Q: The target is a DUF6970 domain-containing protein from Hymenobacter: MKRILYFLLAGAASSLVSACDEVDIAKNTPTCIRTQTEEFARSAACTTDNRTIGASVKEYRFQGQTVYVLDQGSCISDGSAQVISENCQRLGFLGGFAGNTIINGESFDKAEYQRTIWQK

The starting nanobody, numbered sequentially along its chain, is: EVQLVESGGGLVQPGGSLRLSCAASGFTISDYAMSWVRQAPGKGLEWIGRIDTGGTTLYNPSLQSLVTISRDNSKNTLYLQMNSLRAEDTATYYCAREFPGLSTLGYWGQGTTVTVSS

Modelled complex:
Amino acid sequence: MKRILYFLLAGAASSLVSACDEVDIAKNTPTCIRTQTEEFARSAACTTDNRTIGASVKEYRFQGQTVYVLDQGSCISDGSAQVISENCQRLGFLGGFAGNTIINGESFDKAEYQRTIWQK
Amino acid sequence: EVQLVESGGGLVQPGGSLRLSCAASGFTISDYAMSWVRQAPGKGLEWIGRIDTGGTTLYNPSLQSLVTISRDNSKNTLYLQMNSLRAEDTATYYCAREFPGLSTLGYWGQGTTVTVSS
């Protein structure tokens, strides 16, 4: 078992896996969220490096439901983050220069991080 | 209620120094990443730098030699020290806080204006 995995990682996968593989989108992600994440990943400018936090899609628990936040990353100072339901209904935007903190009548500070769906 | 109030702006001569303050209320400043951002007249926003929860700072490379971000947790206050100021550093300076787990700046102060002029 583990010897086979090491061969796959050491052999062909070390160069092929680097760009396209298992770090794309988290498992058990709703189909519409997967589609929106793929679209977002194509347009997102911020890439994680030693100066920048890259764009991401993250899962939160908020007001008794699962929501997803499309965060543009730190290279966009007045960027907003879109918040969508697990059925891809737009719930609102966070941030921007207007500084919005409220989604559906409640501060998003109350949201509980669950996991990262995708990170650039 | 989260509030950020910048102060310390004003008129300063070229080559001078200035320290800006950002008083935070409604949260503990060391629990969140904080940033300084500026906007020169007629220009877009320019990120200056960030201090994370562990106290690690990260700066815009073009400003790195001129600025220092620090905080005083006992006063719940963020600082921006600026040195060797130039006319191009004339701007409104804002502090801002991230949401937990996001890089998005959701909470902004009103800004404090710095004018560098002879």
């Amino acid at each position: 078992m583990k010897r086979i995995l090491y061969f796959l990682l050491a052999g062909a996968a070390s160069s092929l896996v680097s760009a396209c593989d298992e770090v794309d989108i988290a498992k058990n992600t709703p189909t519409c969220i997967r589609t929106q994440t793929e679209e977002f990943a194509r347009s997102a400018a911020c890439t994680t490096d030693n100066r920048t936090i890259g764009a991401s899609v993250k899962e939160y628990r908020f007001q008794g439901q699962t929501v997803y936040v499309l965060d543009q990353g730190s290279c966009i100072s007045d960027g907003s983050a879109q918040v969508i339901s697990e059925n891809c209904q737009r719930l609102g935007f966070l941030g921007g220069f207007a500084g919005n903190t409220i989604i559906n009548g409640e501060s998003f500070d109350k949201a509980e991080y669950q996991r990262t769906i995708w990170q650039k | 209620e989260v509030q950020l109030v910048e102060s310390g702006g004003g008129l300063v001569q070229p080559g001078g120094s200035l320290r800006l303050s950002c008083a935070a209320s409604g949260f503990t400043i060391s629990d969140y990443a904080m940033s300084w951002v500026r906007q020169a007249p007629g220009k877009g926003l320019e990120w200056i730098g960030r201090i994370d929860t562990g106290g690690t700072t990260l700066y815009n490379p073009s400003l790195q030699s001129l600025v220092t971000i620090s905080r005083d947790n006992s006063k719940n206050t963020l600082y921006l020290q600026m040195n060797s100021l130039r006319a191009e550093d004339t701007a409104t300076y804002y502090c801002a806080r991230e949401f937990p787990g996001l890089s998005t700046l959701g909470y902004w102060g009103q800004g404090t204006t710095v004018t560098v002029s002879s």

A: All structures here, and all judgments of whether binding rises, falls or holds, are computed rather than measured.

Q: What does L58K+G101N do to the nanobody?

A: It is computed to be favorable and becomes the template, the design that further substitutions build on. In CDR2, L58 rests against target N50 and R51. Lysine keeps those contacts, reaches target T52 and I53, and hydrogen bonds to the backbone of target D49. In CDR3, N101 retains glycine's backbone hydrogen bond to target K58 and adds packing against target Y113. Either substitution could supply the gain.

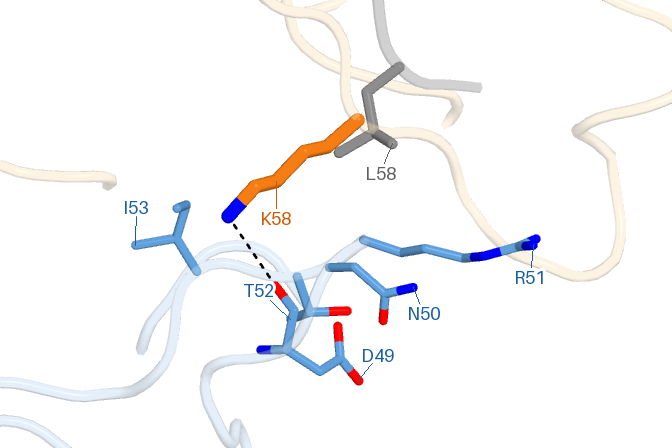
L58K is shown with the old side chain gray, the new one orange, and target D49, N50, R51, T52 and I53 blue. Dashes in these pictures mark polar contacts in a single prediction; a bond that most other predictions lack is treated as absent in the text.

Q: How does Y107N fare?

A: It is computed to be unfavorable. The CDR3 tyrosine lies against target T101 and D109 and hydrogen bonds to the latter. Asparagine only grazes T101, probably because it is too short to replace the ring and its hydroxyl.

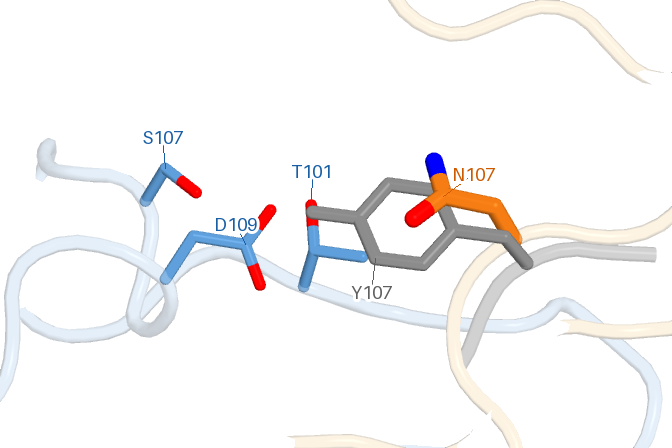
Y107N is shown with target T101, S107 and D109.

Q: What about R50A+F99K?

A: The pair is computed to be strongly unfavorable. In the template, R50 in CDR2 meets target I53, while F99 in CDR3 nestles against target L94, T101 and F108. This design cannot be placed reliably on the target. Putting a charge on a largely nonpolar patch is a plausible cause, though trimming R50 may also contribute.

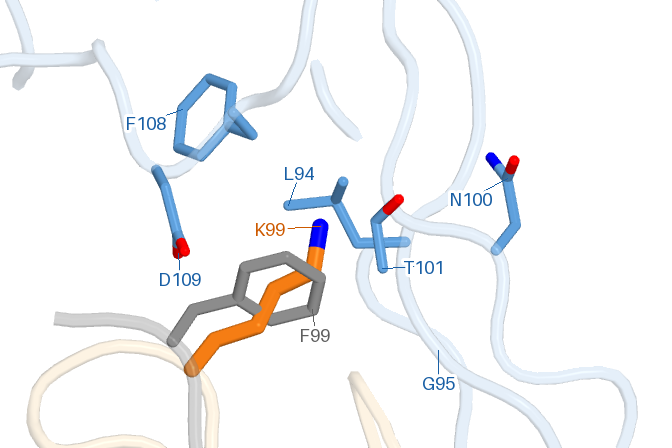
F99K is overlaid on the template's pose near target L94, T101 and F108.

Q: And Y32N+N101H?

A: That design is computed to be unfavorable. Y32 in CDR1 brushes target D109, whereas asparagine there has no stable contact. Binder H101 keeps both the backbone bond to target K58 and the packing on target Y113. These small differences do not clearly explain the decline.

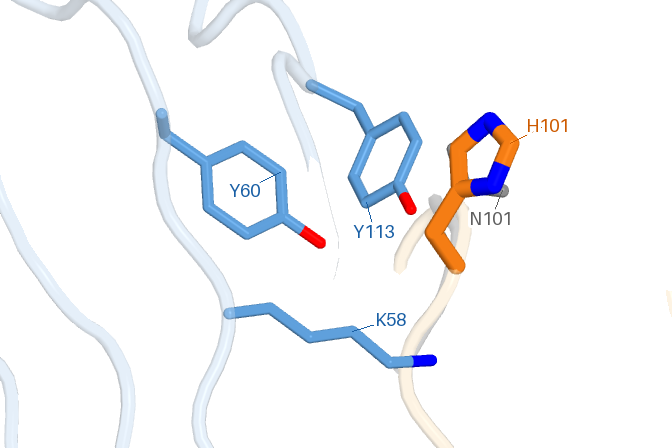
N101H appears beside target K58, Y60 and Y113.

Q: What happens with T104Y?

A: It is computed to be highly unfavorable. T104 in CDR3 hydrogen bonds to target D71 and sits against target A81 and L94, a setting suited to a small side chain with both a hydroxyl and a methyl group. Tyrosine yields no dependable model of the complex, suggesting that its ring does not fit.

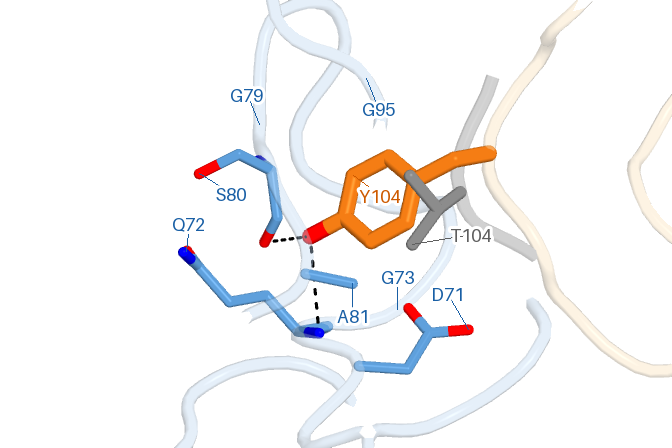
T104Y is shown among target D71, G73, A81 and G95.

Q: How does T56S+S103T compare?

A: It is computed to be favorable, so both substitutions join the template. Position 56 in CDR2 makes no lasting target contact with either residue. In CDR3, T103 repeats what serine does: it packs against target I53, G73 and S74, and hydrogen bonds to target D71 and the backbones of G73 and S74. The added methyl may improve the fit or steady the loop, but the unchanged contacts do not reveal which substitution helps.

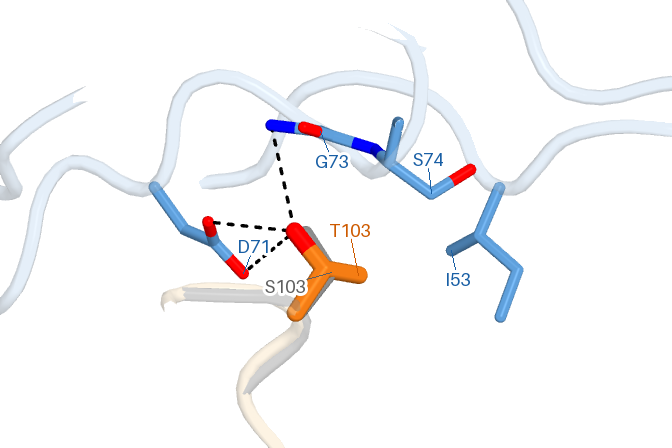
S103T is shown with target I53, D71, G73 and S74.

Q: What comes of L102I+L105V?

A: Together they are computed to be strongly unfavorable. Both leucines are in CDR3, with L102 against target Y60, V69 and D71, and L105 against target S77. The replacements remain hydrophobic, yet no convincing bound arrangement emerges. Both branch closer to the backbone than leucine, so shape may matter at one or both sites.

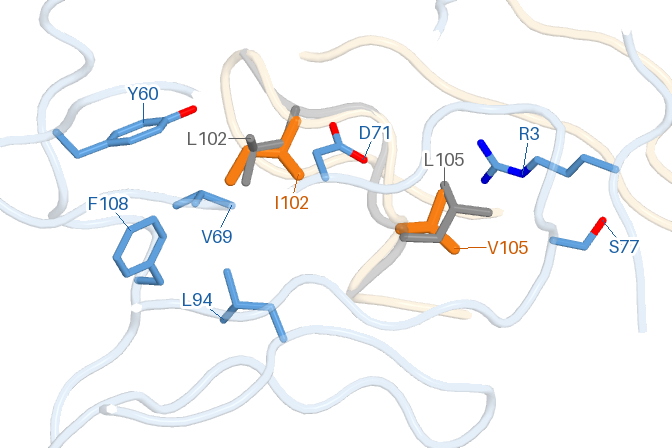
L102I+L105V appears with target Y60, V69, D71 and S77.

Q: And N101M+G106D?

A: This pair is computed to be very unfavorable, and its placement on the target is uncertain. In the template's CDR3, N101 contacts target K58 and Y113, while G106 skims target G95, G99, N100 and T101. Aspartate may crowd that close approach or disturb a backbone shape that glycine allows, but its effect cannot be separated from methionine's.

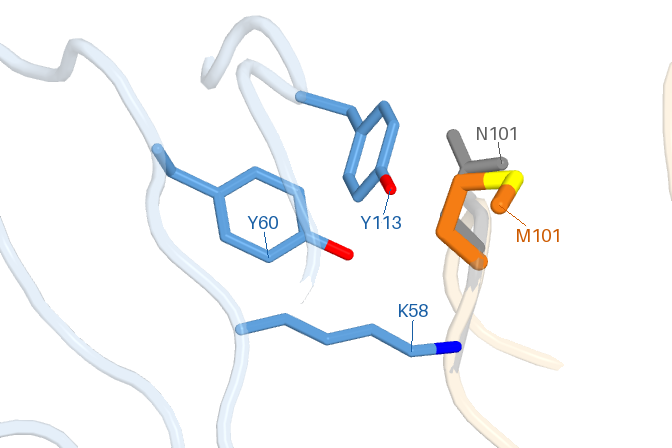
N101M is shown beside target K58, Y60 and Y113.

Q: What does R97Y do?

A: It is computed to be unfavorable by a wide margin. R97, at the start of CDR3, forms a salt bridge with target D109. Tyrosine cannot supply the positive charge, and the design has no reliable bound model, which suggests that this pairing helps anchor the loop.

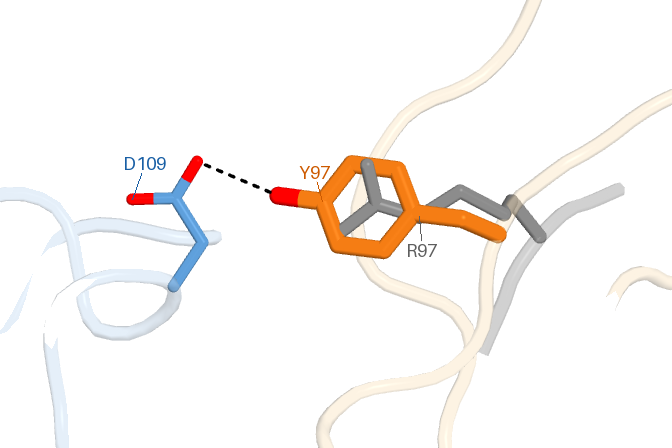
R97Y is shown with target D109.

Q: How about L105T?

A: The substitution is computed to be strongly unfavorable. Leucine's packing against target S77 gives way to glancing contacts with target S77, G95 and G96, and the binder's framework W108 also loses its contact with S77. The smaller, more polar threonine seems unable to fill this space or support neighboring packing.

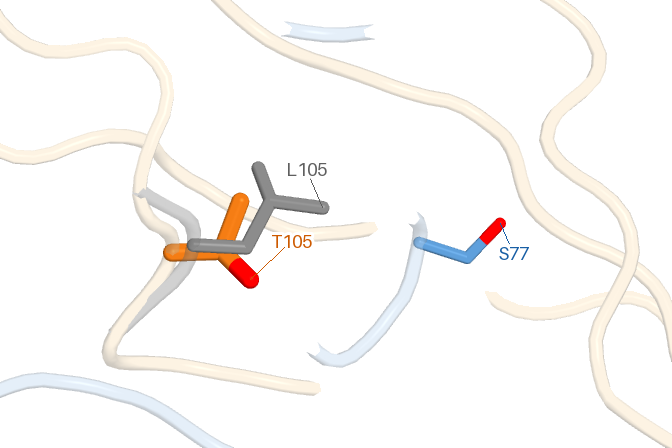
L105T appears next to target S77.

Q: What is the result of R50K?

A: It is computed to be unfavorable. Arginine lies against target I53, while lysine hardly reaches it. Since both are positive, the difference probably comes from arginine's length and broad, flat tip.

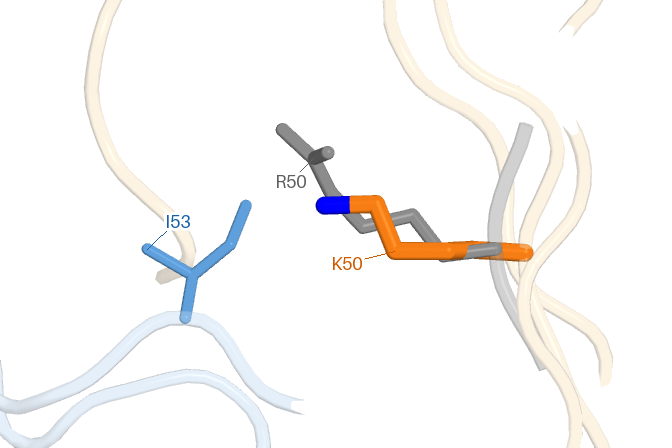
R50K is shown beside target I53.

Q: And F99N+T104E?

A: The combination is computed to be highly unfavorable, with no trustworthy model of the complex. It removes the ring that meets target L94, T101 and F108, along with the hydroxyl that bonds to target D71. Glutamate could also repel that aspartate. Either substitution might account for the loss.

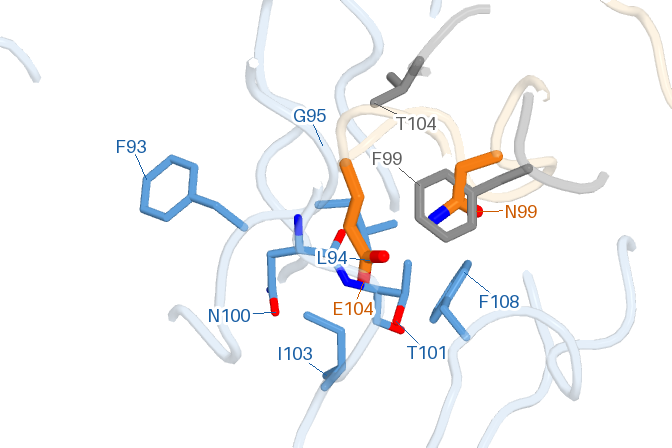
F99N+T104E is overlaid on the template's pose near target L94, T101 and F108.

Q: What does L102F give?

A: A design computed to be strongly unfavorable. Leucine fits against target Y60, V69 and D71, but with phenylalanine the binder's position becomes uncertain. The ring is probably too bulky or rigid. A need for leucine's shape would also fit the earlier pair containing L102I.

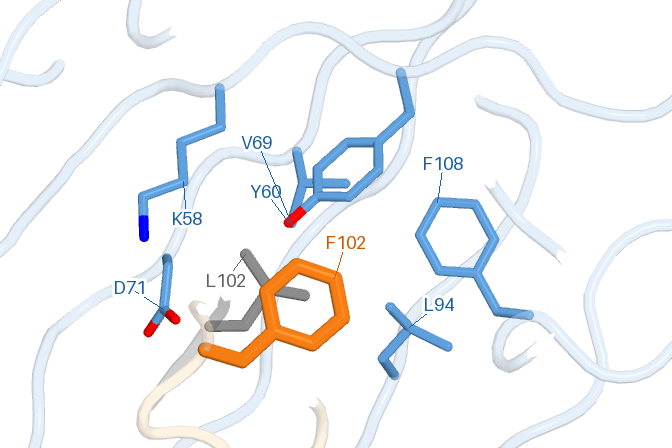
L102F is shown among target K58, Y60, V69 and D71.

Q: How does F99R+L105N turn out?

A: It is computed to be very unfavorable. Binder F99 normally covers target L94, T101 and F108, and binder L105 leans on target S77. With a charged and a polar residue in their places, no clear binding mode appears. Lost hydrophobic packing would agree with the other designs altering these positions, though each substitution's share is unknown.

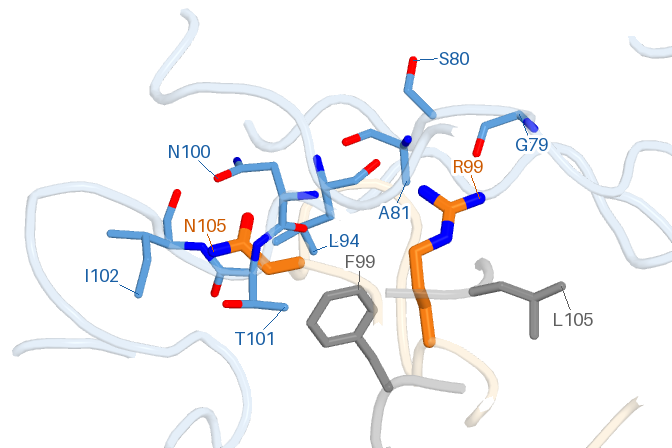
F99R+L105N is superimposed on the template's pose near target A81, L94 and T101.

Q: What about Y32R+N101Y?

A: This design is computed to be unfavorable. Binder R32 only brushes target D109, as tyrosine does, and binder Y101 preserves the contacts with target K58 and Y113. The losses lie elsewhere: binder V37 and W108 no longer pack against target S77, and binder Y107 loses its hydrogen bond to target D109. One or both substitutions may shift how the nanobody sits.

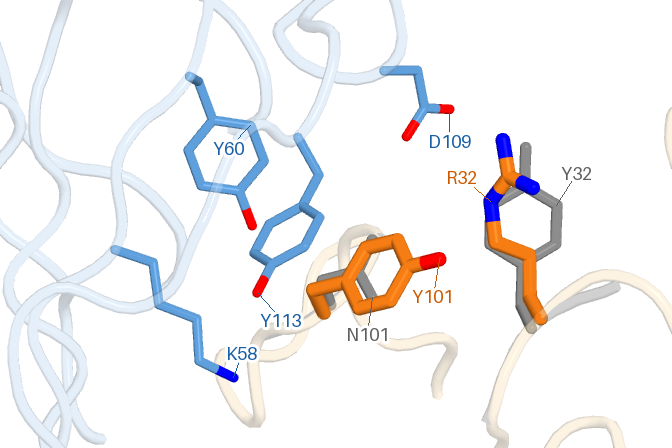
Y32R+N101Y appears with target K58, Y60, D109 and Y113.

Q: And N101Q?

A: It is computed to be roughly neutral, so the template keeps asparagine. Glutamine makes the same backbone bond to target K58 and also rests on target Y113. There appears to be room for a slightly longer amide.

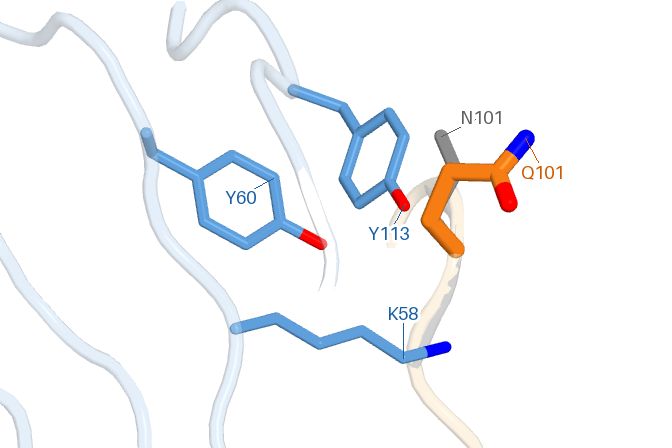
N101Q is shown with target K58, Y60 and Y113.

Q: What happens with R97H+G106N?

A: The pair is computed to be strongly unfavorable and leaves the bound geometry unresolved. Histidine, shorter and mostly uncharged, is unlikely to preserve arginine's salt bridge to target D109. Asparagine adds bulk where glycine passes close to target G95, G99, N100 and T101. Both explanations fit earlier designs, but neither is isolated here.

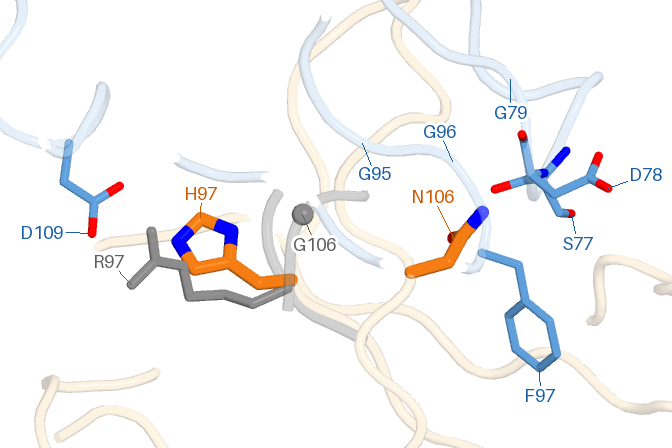
R97H+G106N is overlaid on the template's pose near target S77, G95, G96 and D109.

Q: How does P100R fare?

A: It is computed to be favorable and enters the template. Arginine keeps this CDR3 position's backbone hydrogen bond to target Y60 and adds a hydrogen bond to the backbone of target D109. That longer reach plausibly explains the gain, although releasing proline's constraint on the loop may also matter.

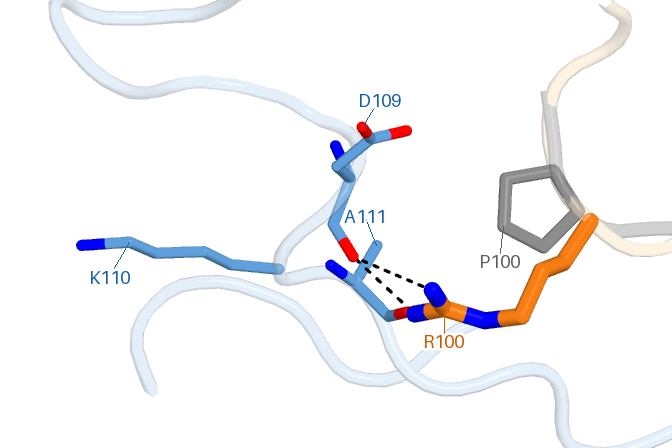
P100R is shown beside target D109, K110 and A111.

Q: Which design is best overall?

A: The one carrying T56S+L58K+P100R+G101N+S103T. It is computed to be far more favorable than the start, and its interface is modelled with confidence. Its sequence is: EVQLVESGGGLVQPGGSLRLSCAASGFTISDYAMSWVRQAPGKGLEWIGRIDTGGSTKYNPSLQSLVTISRDNSKNTLYLQMNSLRAEDTATYYCAREFRNLTTLGYWGQGTTVTVSS

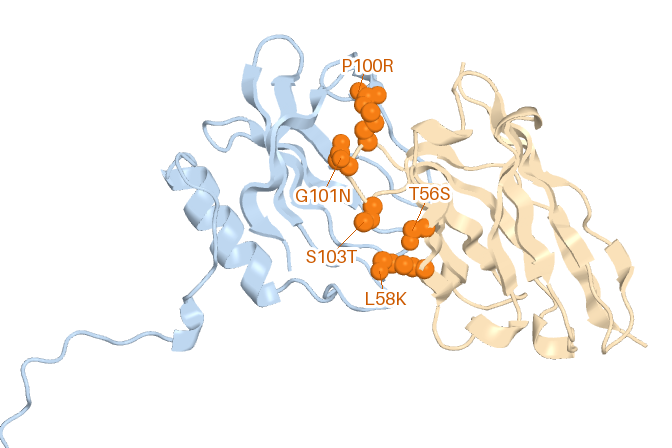
The final complex is shown with the target pale blue, the binder pale orange, and side chains that differ from the start as orange spheres.

Q: What does this target want from a binder?

A: The predictions favor a closely fitted CDR3. Its polar contacts center on two target aspartates: D109 takes a salt bridge from binder R97 and a hydrogen bond from binder Y107, while D71 pairs with the small hydroxyl-bearing residues T103 and T104 of the binder. Hydrophobic packing comes from binder F99, L102 and L105. Alongside the loop, framework V37, L45, Y94 and W108 cover target S77, D78 and F97, though no design tests them.

The predictions also favor long side chains that reach the target's backbone, namely binder R100 and possibly binder K58, and they prefer arginine to lysine at binder position 50. Either asparagine or glutamine suits binder position 101.

They disfavor aromatic rings at binder positions 97, 102 and 104, and smaller polar residues at 105 and 107. Putting polar or charged residues in place of binder F99 or G106 also looks risky, although that evidence comes only from paired substitutions.